# A nanobody against a dinitrogenase iron-molybdenum cofactor biosynthesis protein

Our target, from Synergistota and possibly one domain of the protein: MKIAIASEGQTLESPVAERFGRCPFFLIVEEEGTLLEAISNDATKASHGAGGMAVQTIAAHGVSALIAPRLGPNATMALKASGIRAFESSGQSCKEALEDFKKGSLKEIPLN

Our starting nanobody: EVQLVESGGGLVQAGGSLRLSCVASGILISNSAMAWYRQPPGNERDWVATIIDDWIFYADSVKGRFTVSRDNAKNTLYLQMNSLEPEDTATYYCWDSRNRIWGQGTLVTVSS

The two are predicted to dock like this:
Amino acid sequence: MKIAIASEGQTLESPVAERFGRCPFFLIVEEEGTLLEAISNDATKASHGAGGMAVQTIAAHGVSALIAPRLGPNATMALKASGIRAFESSGQSCKEALEDFKKGSLKEIPLN
Amino acid sequence: EVQLVESGGGLVQAGGSLRLSCVASGILISNSAMAWYRQPPGNERDWVATIIDDWIFYADSVKGRFTVSRDNAKNTLYLQMNSLEPEDTATYYCWDSRNRIWGQGTLVTVSS
């Protein structure tokens, strides 16, 4: 299983991003906590549709779950279409968010 | 209204086994990330295990001894507890991360 985390930086010590569509990086992690890849988010340059573009980027990496701040309707729609479940986090490190995800303590974002 | 009702707790000798059940109503258990937590007497609630789809995570203290499962037809989450020790004595709670609802708890007492 792979998990994407919207991140301000390239490491698990980085904070979860403040915004999903404009976050600088996505961290791709295995469920056991191994960081596989830090991808730059090209949607940060888009004037429109950044949320949908961001989802397409992480979907191309075969993730099953996303840890992110609040999502807009375009991102929500794209996540549902891609079969990616979403979990809300803010104000903590990506490592802490991953641990909270495993504990079921992050709020799952409804996609319907 | 979402409700979670735990059962199956009781008094058991060290080395024994118990199976806890959590029956859900108002939601489909298959659509939510579900967890077991426990609260030892006089202490904080501790995470035990989480199930999300086919993904299962365990706290280190219970790994190998406890097994989470579910029966979607009965809308029921289970916790099989083997090789119980006095330190497992706690009130066990079912948690639904989507709706952020706790069950009422079921008491497990492990005697020496």

The site spans the target's helix residues F101 to K103, the loop from G104 to E108, strand residues R85 and F87, and loop residues M1, E31 and S64. Both chains are numbered sequentially, without an antibody scheme.

Every structure and binding outcome here is a computer prediction, not a measurement. Each mutant is built on and compared with the template, the best design so far. Mutations are always in the nanobody.

## W to L at position 55

We begin in CDR2, where W to L at position 55 leaves predicted binding about the same. Tryptophan rests against the target's M1, S64, A65 and F101. Leucine keeps M1 and F101 and reaches I3 and E31 instead, apparently a fair trade. The template stays.

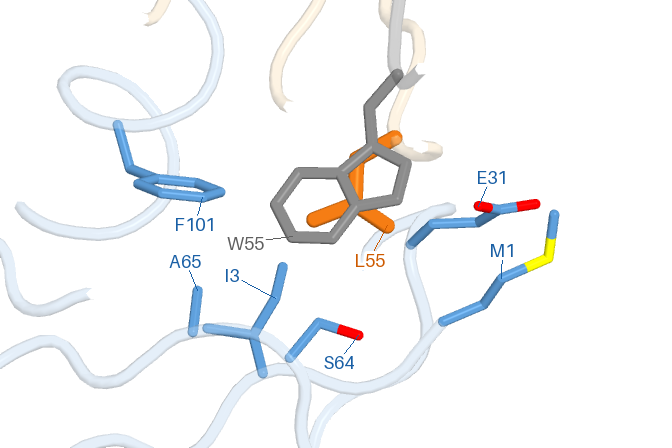
W to L at position 55 beside target M1, S64 and F101, with the old side chain gray, the new one orange and target residues blue. Each close-up shows one of several predicted models, with close polar atoms joined by dashes; the text follows the consensus of the predictions, so the two can differ.

## F to D at position 57

F to D at position 57, also in CDR2, brings a large predicted loss. Phenylalanine lies against the target's E31, F101 and K102; with aspartate, the complex cannot be modelled reliably. Removing a hydrophobic ring and placing negative charge near E31 may both hurt.

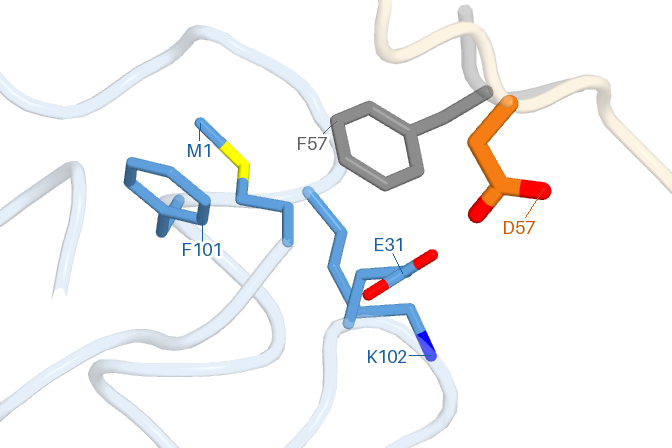
F to D at position 57, with target E31, F101 and K102.

## I to V at position 52

Predicted binding hardly moves with I to V at position 52 in CDR2. Isoleucine touches the target's F87 and F101, whereas the shorter valine meets R85. That shift seems tolerable, but we keep isoleucine.

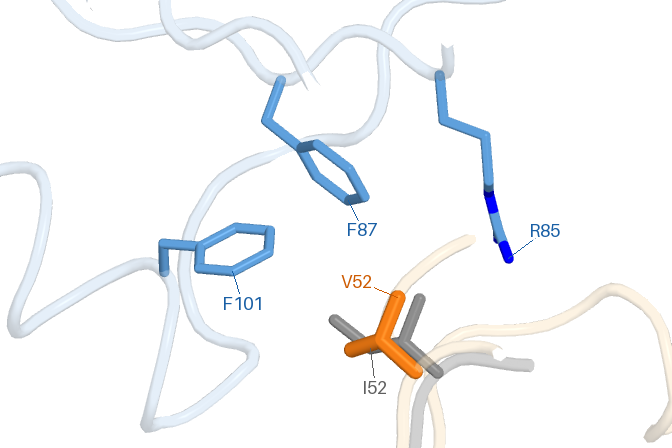
I to V at position 52, with target R85, F87 and F101.

## R to K at position 98

In CDR3, R to K at position 98 is predicted to be roughly neutral. Arginine forms a salt bridge with the target's E108 but sits near the like-charged R85. Lysine makes no lasting contact, so perhaps attraction and repulsion disappear together. Arginine remains.

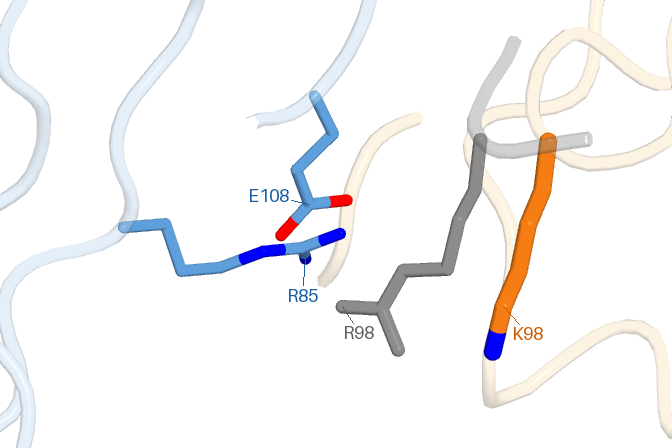
R to K at position 98, with target R85 and E108.

## A to W at position 35

A to W at position 35, in CDR1, is predicted to diminish binding sharply. Alanine only grazes the target's K103, and tryptophan yields no trustworthy model of the complex. There is probably too little room for it.

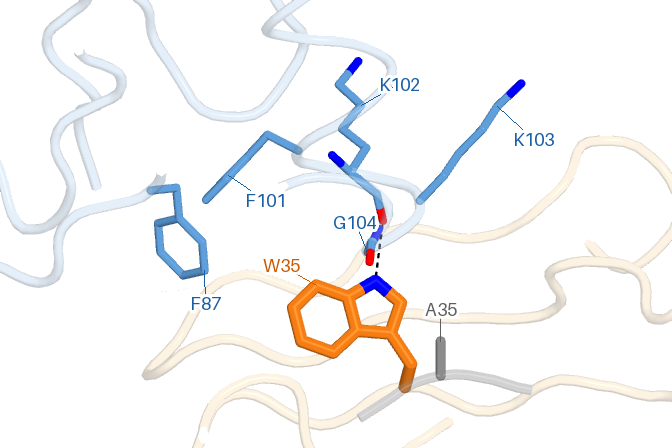
A to W at position 35, with target F87 and F101 to G104.

## D to T at position 53

D to T at position 53 in CDR2 makes little predicted difference. Threonine still touches the target's R85 but gives up aspartate's salt bridge, suggesting that this charge pair is dispensable here. The template is unchanged.

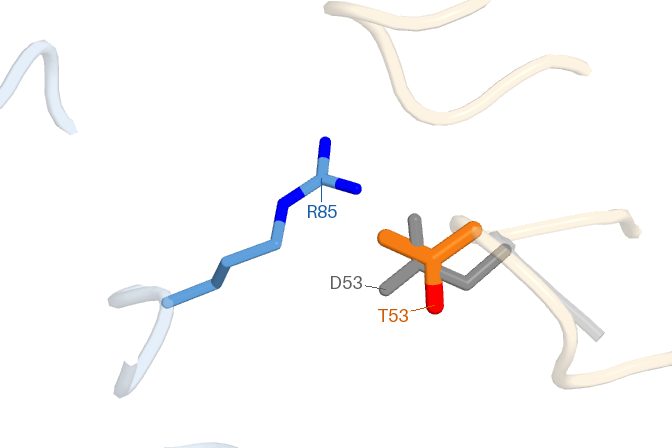
D to T at position 53, with target R85.

## T to Q at position 50

With T to Q at position 50, in CDR2, we see a steep predicted loss. Threonine hydrogen-bonds to the target's backbone at K102 and K103; glutamine does so at F101, K102 and G104. The contacts alone don't explain the loss, though the longer side chain may crowd the helix end.

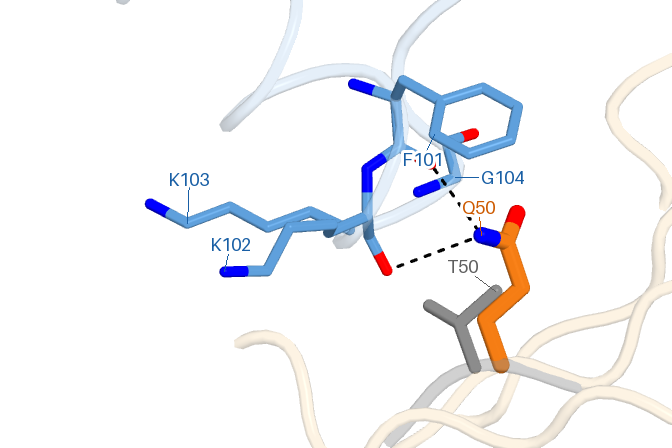
T to Q at position 50, with target F101 to G104.

## R to S at position 100

R to S at position 100 in CDR3 is predicted to diminish binding. Arginine hydrogen-bonds to the backbone of the target's S105 and lies along K107. Serine loses that bond and merely brushes K107, presumably for lack of reach.

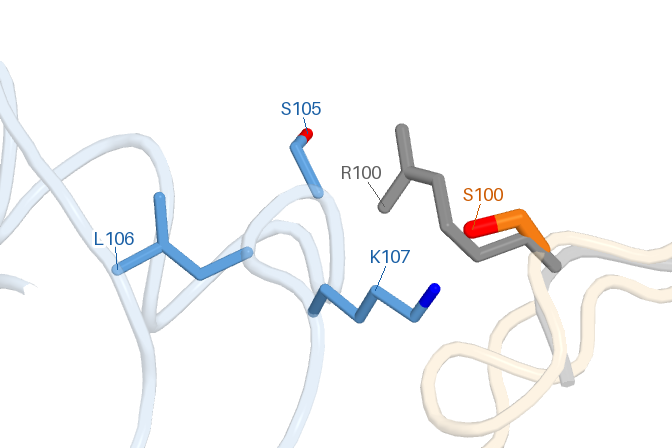
R to S at position 100, with target S105, L106 and K107.

## W to Y at position 55

W to Y at position 55 gives a predicted gain. Of tryptophan's partners on the target, tyrosine retains only M1 in this model, so the contacts offer no clear reason. A smaller aromatic ring may fit more comfortably. Y55 enters the template.

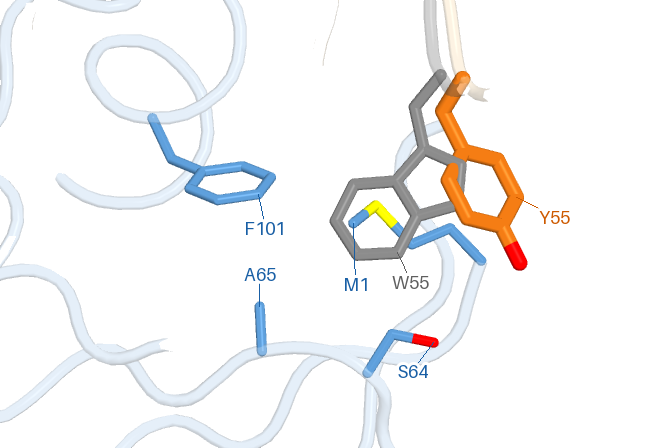
W to Y at position 55, with target M1, S64, A65 and F101.

## F to Y at position 57

For F to Y at position 57, the result is a predicted loss. Tyrosine keeps the target's E31 and K102 but loses F101, although the nanobody's W47 gains a hydrogen bond to the K103 backbone. The added hydroxyl may draw the ring away from its hydrophobic partner.

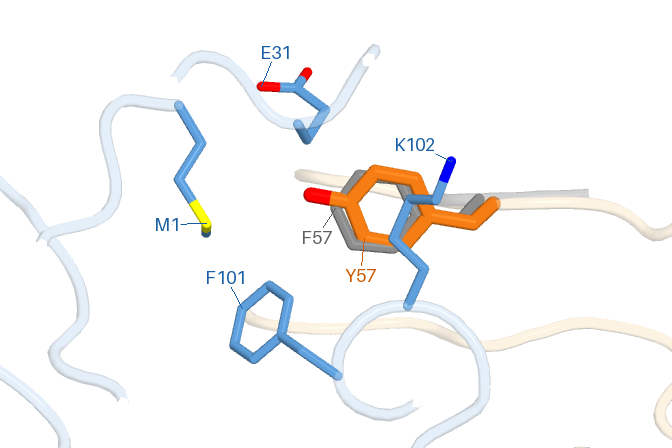
F to Y at position 57, with target E31, F101 and K102.

## I to L at position 52

I to L at position 52 is predicted to boost binding. In the current template, isoleucine touches the target's R85 and F101; leucine adds F87, and the nanobody's F57 picks up M1. Some contacts elsewhere lapse, but leucine, branching farther from the backbone, plausibly fills this aromatic patch better. We carry L52 forward.

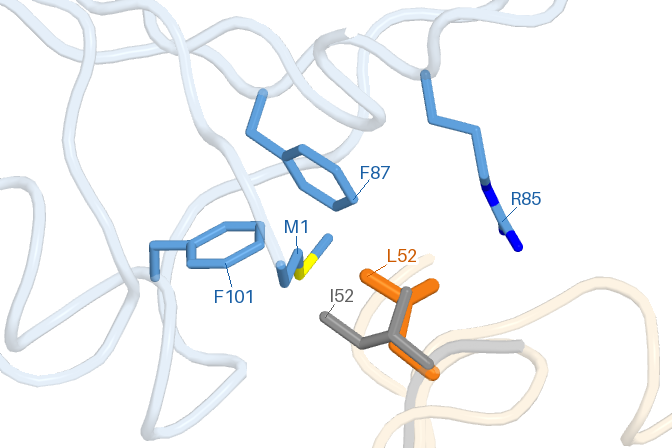
I to L at position 52, with target R85, F87 and F101.

## D to F at position 53

A predicted loss follows D to F at position 53. Phenylalanine touches the target's M1 and R85 without a salt bridge, while the neighboring L52 loses its hold on R85 and F87. Since threonine was tolerated without that bridge, bulk is the likelier problem.

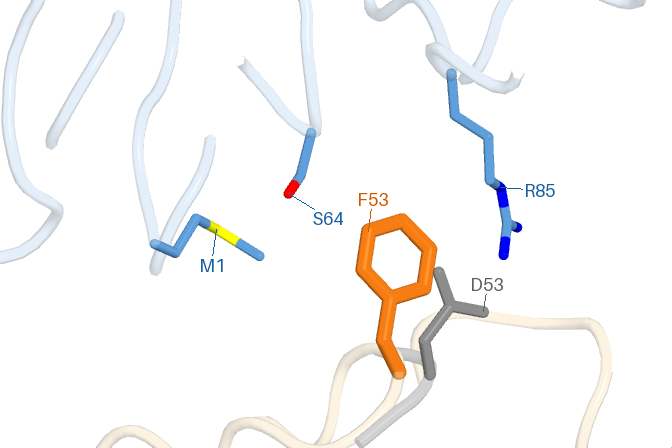
D to F at position 53, with target M1, S64 and R85.

## F to M at position 57

F to M at position 57 is expected to diminish binding. Methionine keeps the target's E31 and K102 but misses M1 and F101. Like tyrosine, it loses F101, which suggests that phenylalanine's shape matters as well as its hydrophobicity.

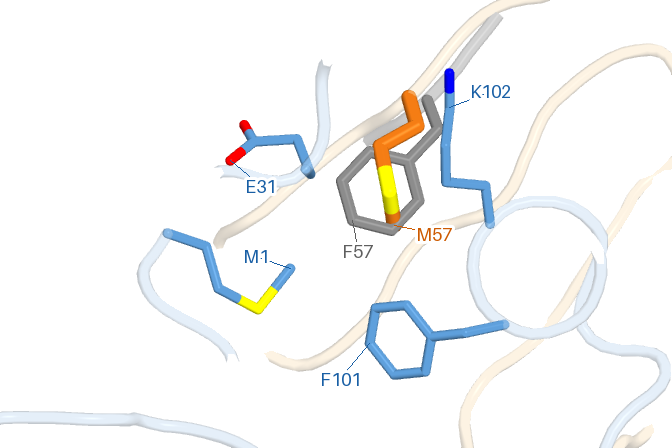
F to M at position 57, with target M1, E31, F101 and K102.

## S to N at position 97

Back in CDR3, S to N at position 97 produces a predicted gain. Asparagine preserves serine's contact with the target's G104 and adds a hydrogen bond to the L106 backbone. Its amide seems well placed for this loop, and N97 joins the template.

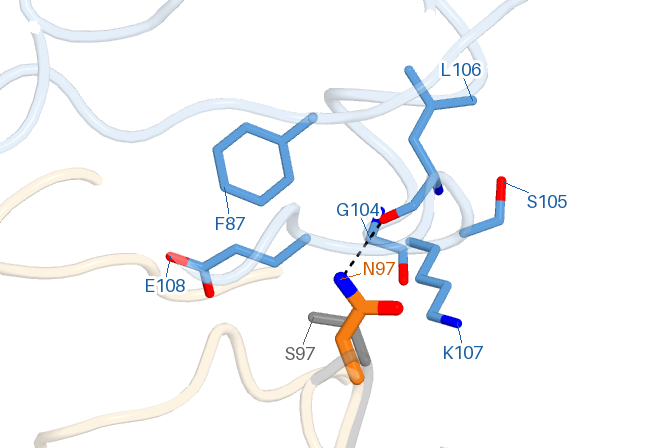
S to N at position 97, with target G104, S105 and L106.

## L to T at position 52

L to T at position 52 is predicted to diminish binding greatly. Threonine keeps the target's R85 but leaves F87 and F101. The nanobody also loses its N31 and D53 bonds to R85, and a hydrogen bond that Y55 now makes to S64. The similarly sized valine was tolerated in an earlier template, so polarity may be the trouble.

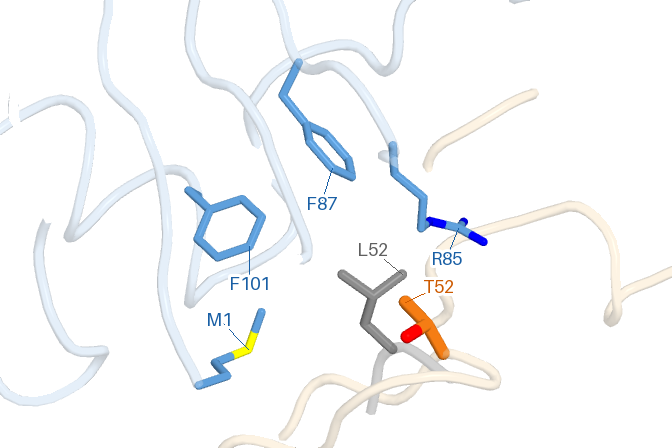
L to T at position 52, with target R85, F87 and F101.

## Y to F at position 55

Y to F at position 55 leaves predicted binding essentially level. Phenylalanine gives up the hydrogen bond to the target's S64 but spreads across M1, I3, E31, S64, A65 and F101. Broader packing may compensate for the hydroxyl. We keep tyrosine.

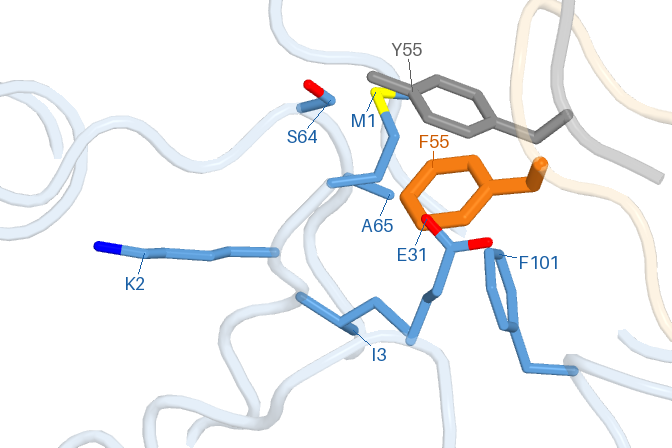
Y to F at position 55, with target M1, I3, S64 and F101.

## N to Q at position 97

N to Q at position 97 comes out as a predicted loss. Glutamine retains the target's G104 and the L106 hydrogen bond, and even reaches F87, while the nanobody's R100 loses K107. The contacts don't settle the cause, but the extra length may unseat CDR3.

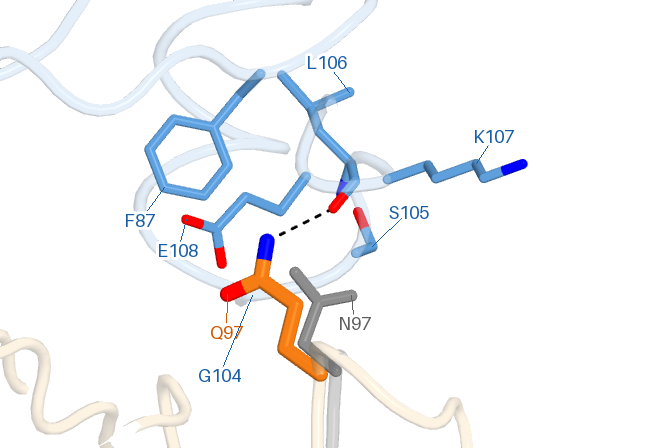
N to Q at position 97, with target F87, G104 and L106.

## The resulting design

Our best design carries L52, Y55 and N97. It shows a large predicted gain over the start, with a confidently modelled interface.

Its sequence: EVQLVESGGGLVQAGGSLRLSCVASGILISNSAMAWYRQPPGNERDWVATILDDYIFYADSVKGRFTVSRDNAKNTLYLQMNSLEPEDTATYYCWDNRNRIWGQGTLVTVSS

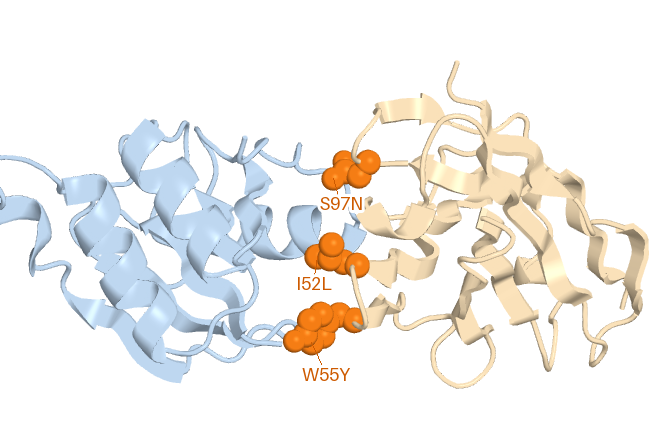
The whole final complex, target pale blue and nanobody pale orange, with side chains that differ from the start as orange spheres.

## What this target wants

The predictions favor hydrophobic side chains from CDR2: leucine at 52 against the target's F87 and F101, phenylalanine at 57 against F101 and K102, and tyrosine or phenylalanine at 55 beside M1.

They also favor hydrogen bonds to the target's backbone from K102 to L106, supplied by threonine at 50, asparagine at 97 and arginine at 100. The nanobody's Y37 and W95 bond to this stretch too, W47 rests on the helix, and N31 bonds to the target's R85, though none of these was varied. The salt bridges from positions 53 and 98 each appear dispensable.

The models argue against bulk at 35 or 53, glutamine at 50 or 97, a small polar residue at 52 or 100, and aspartate, tyrosine or methionine at 57. Here, fit seems to matter more than simply adding contacts.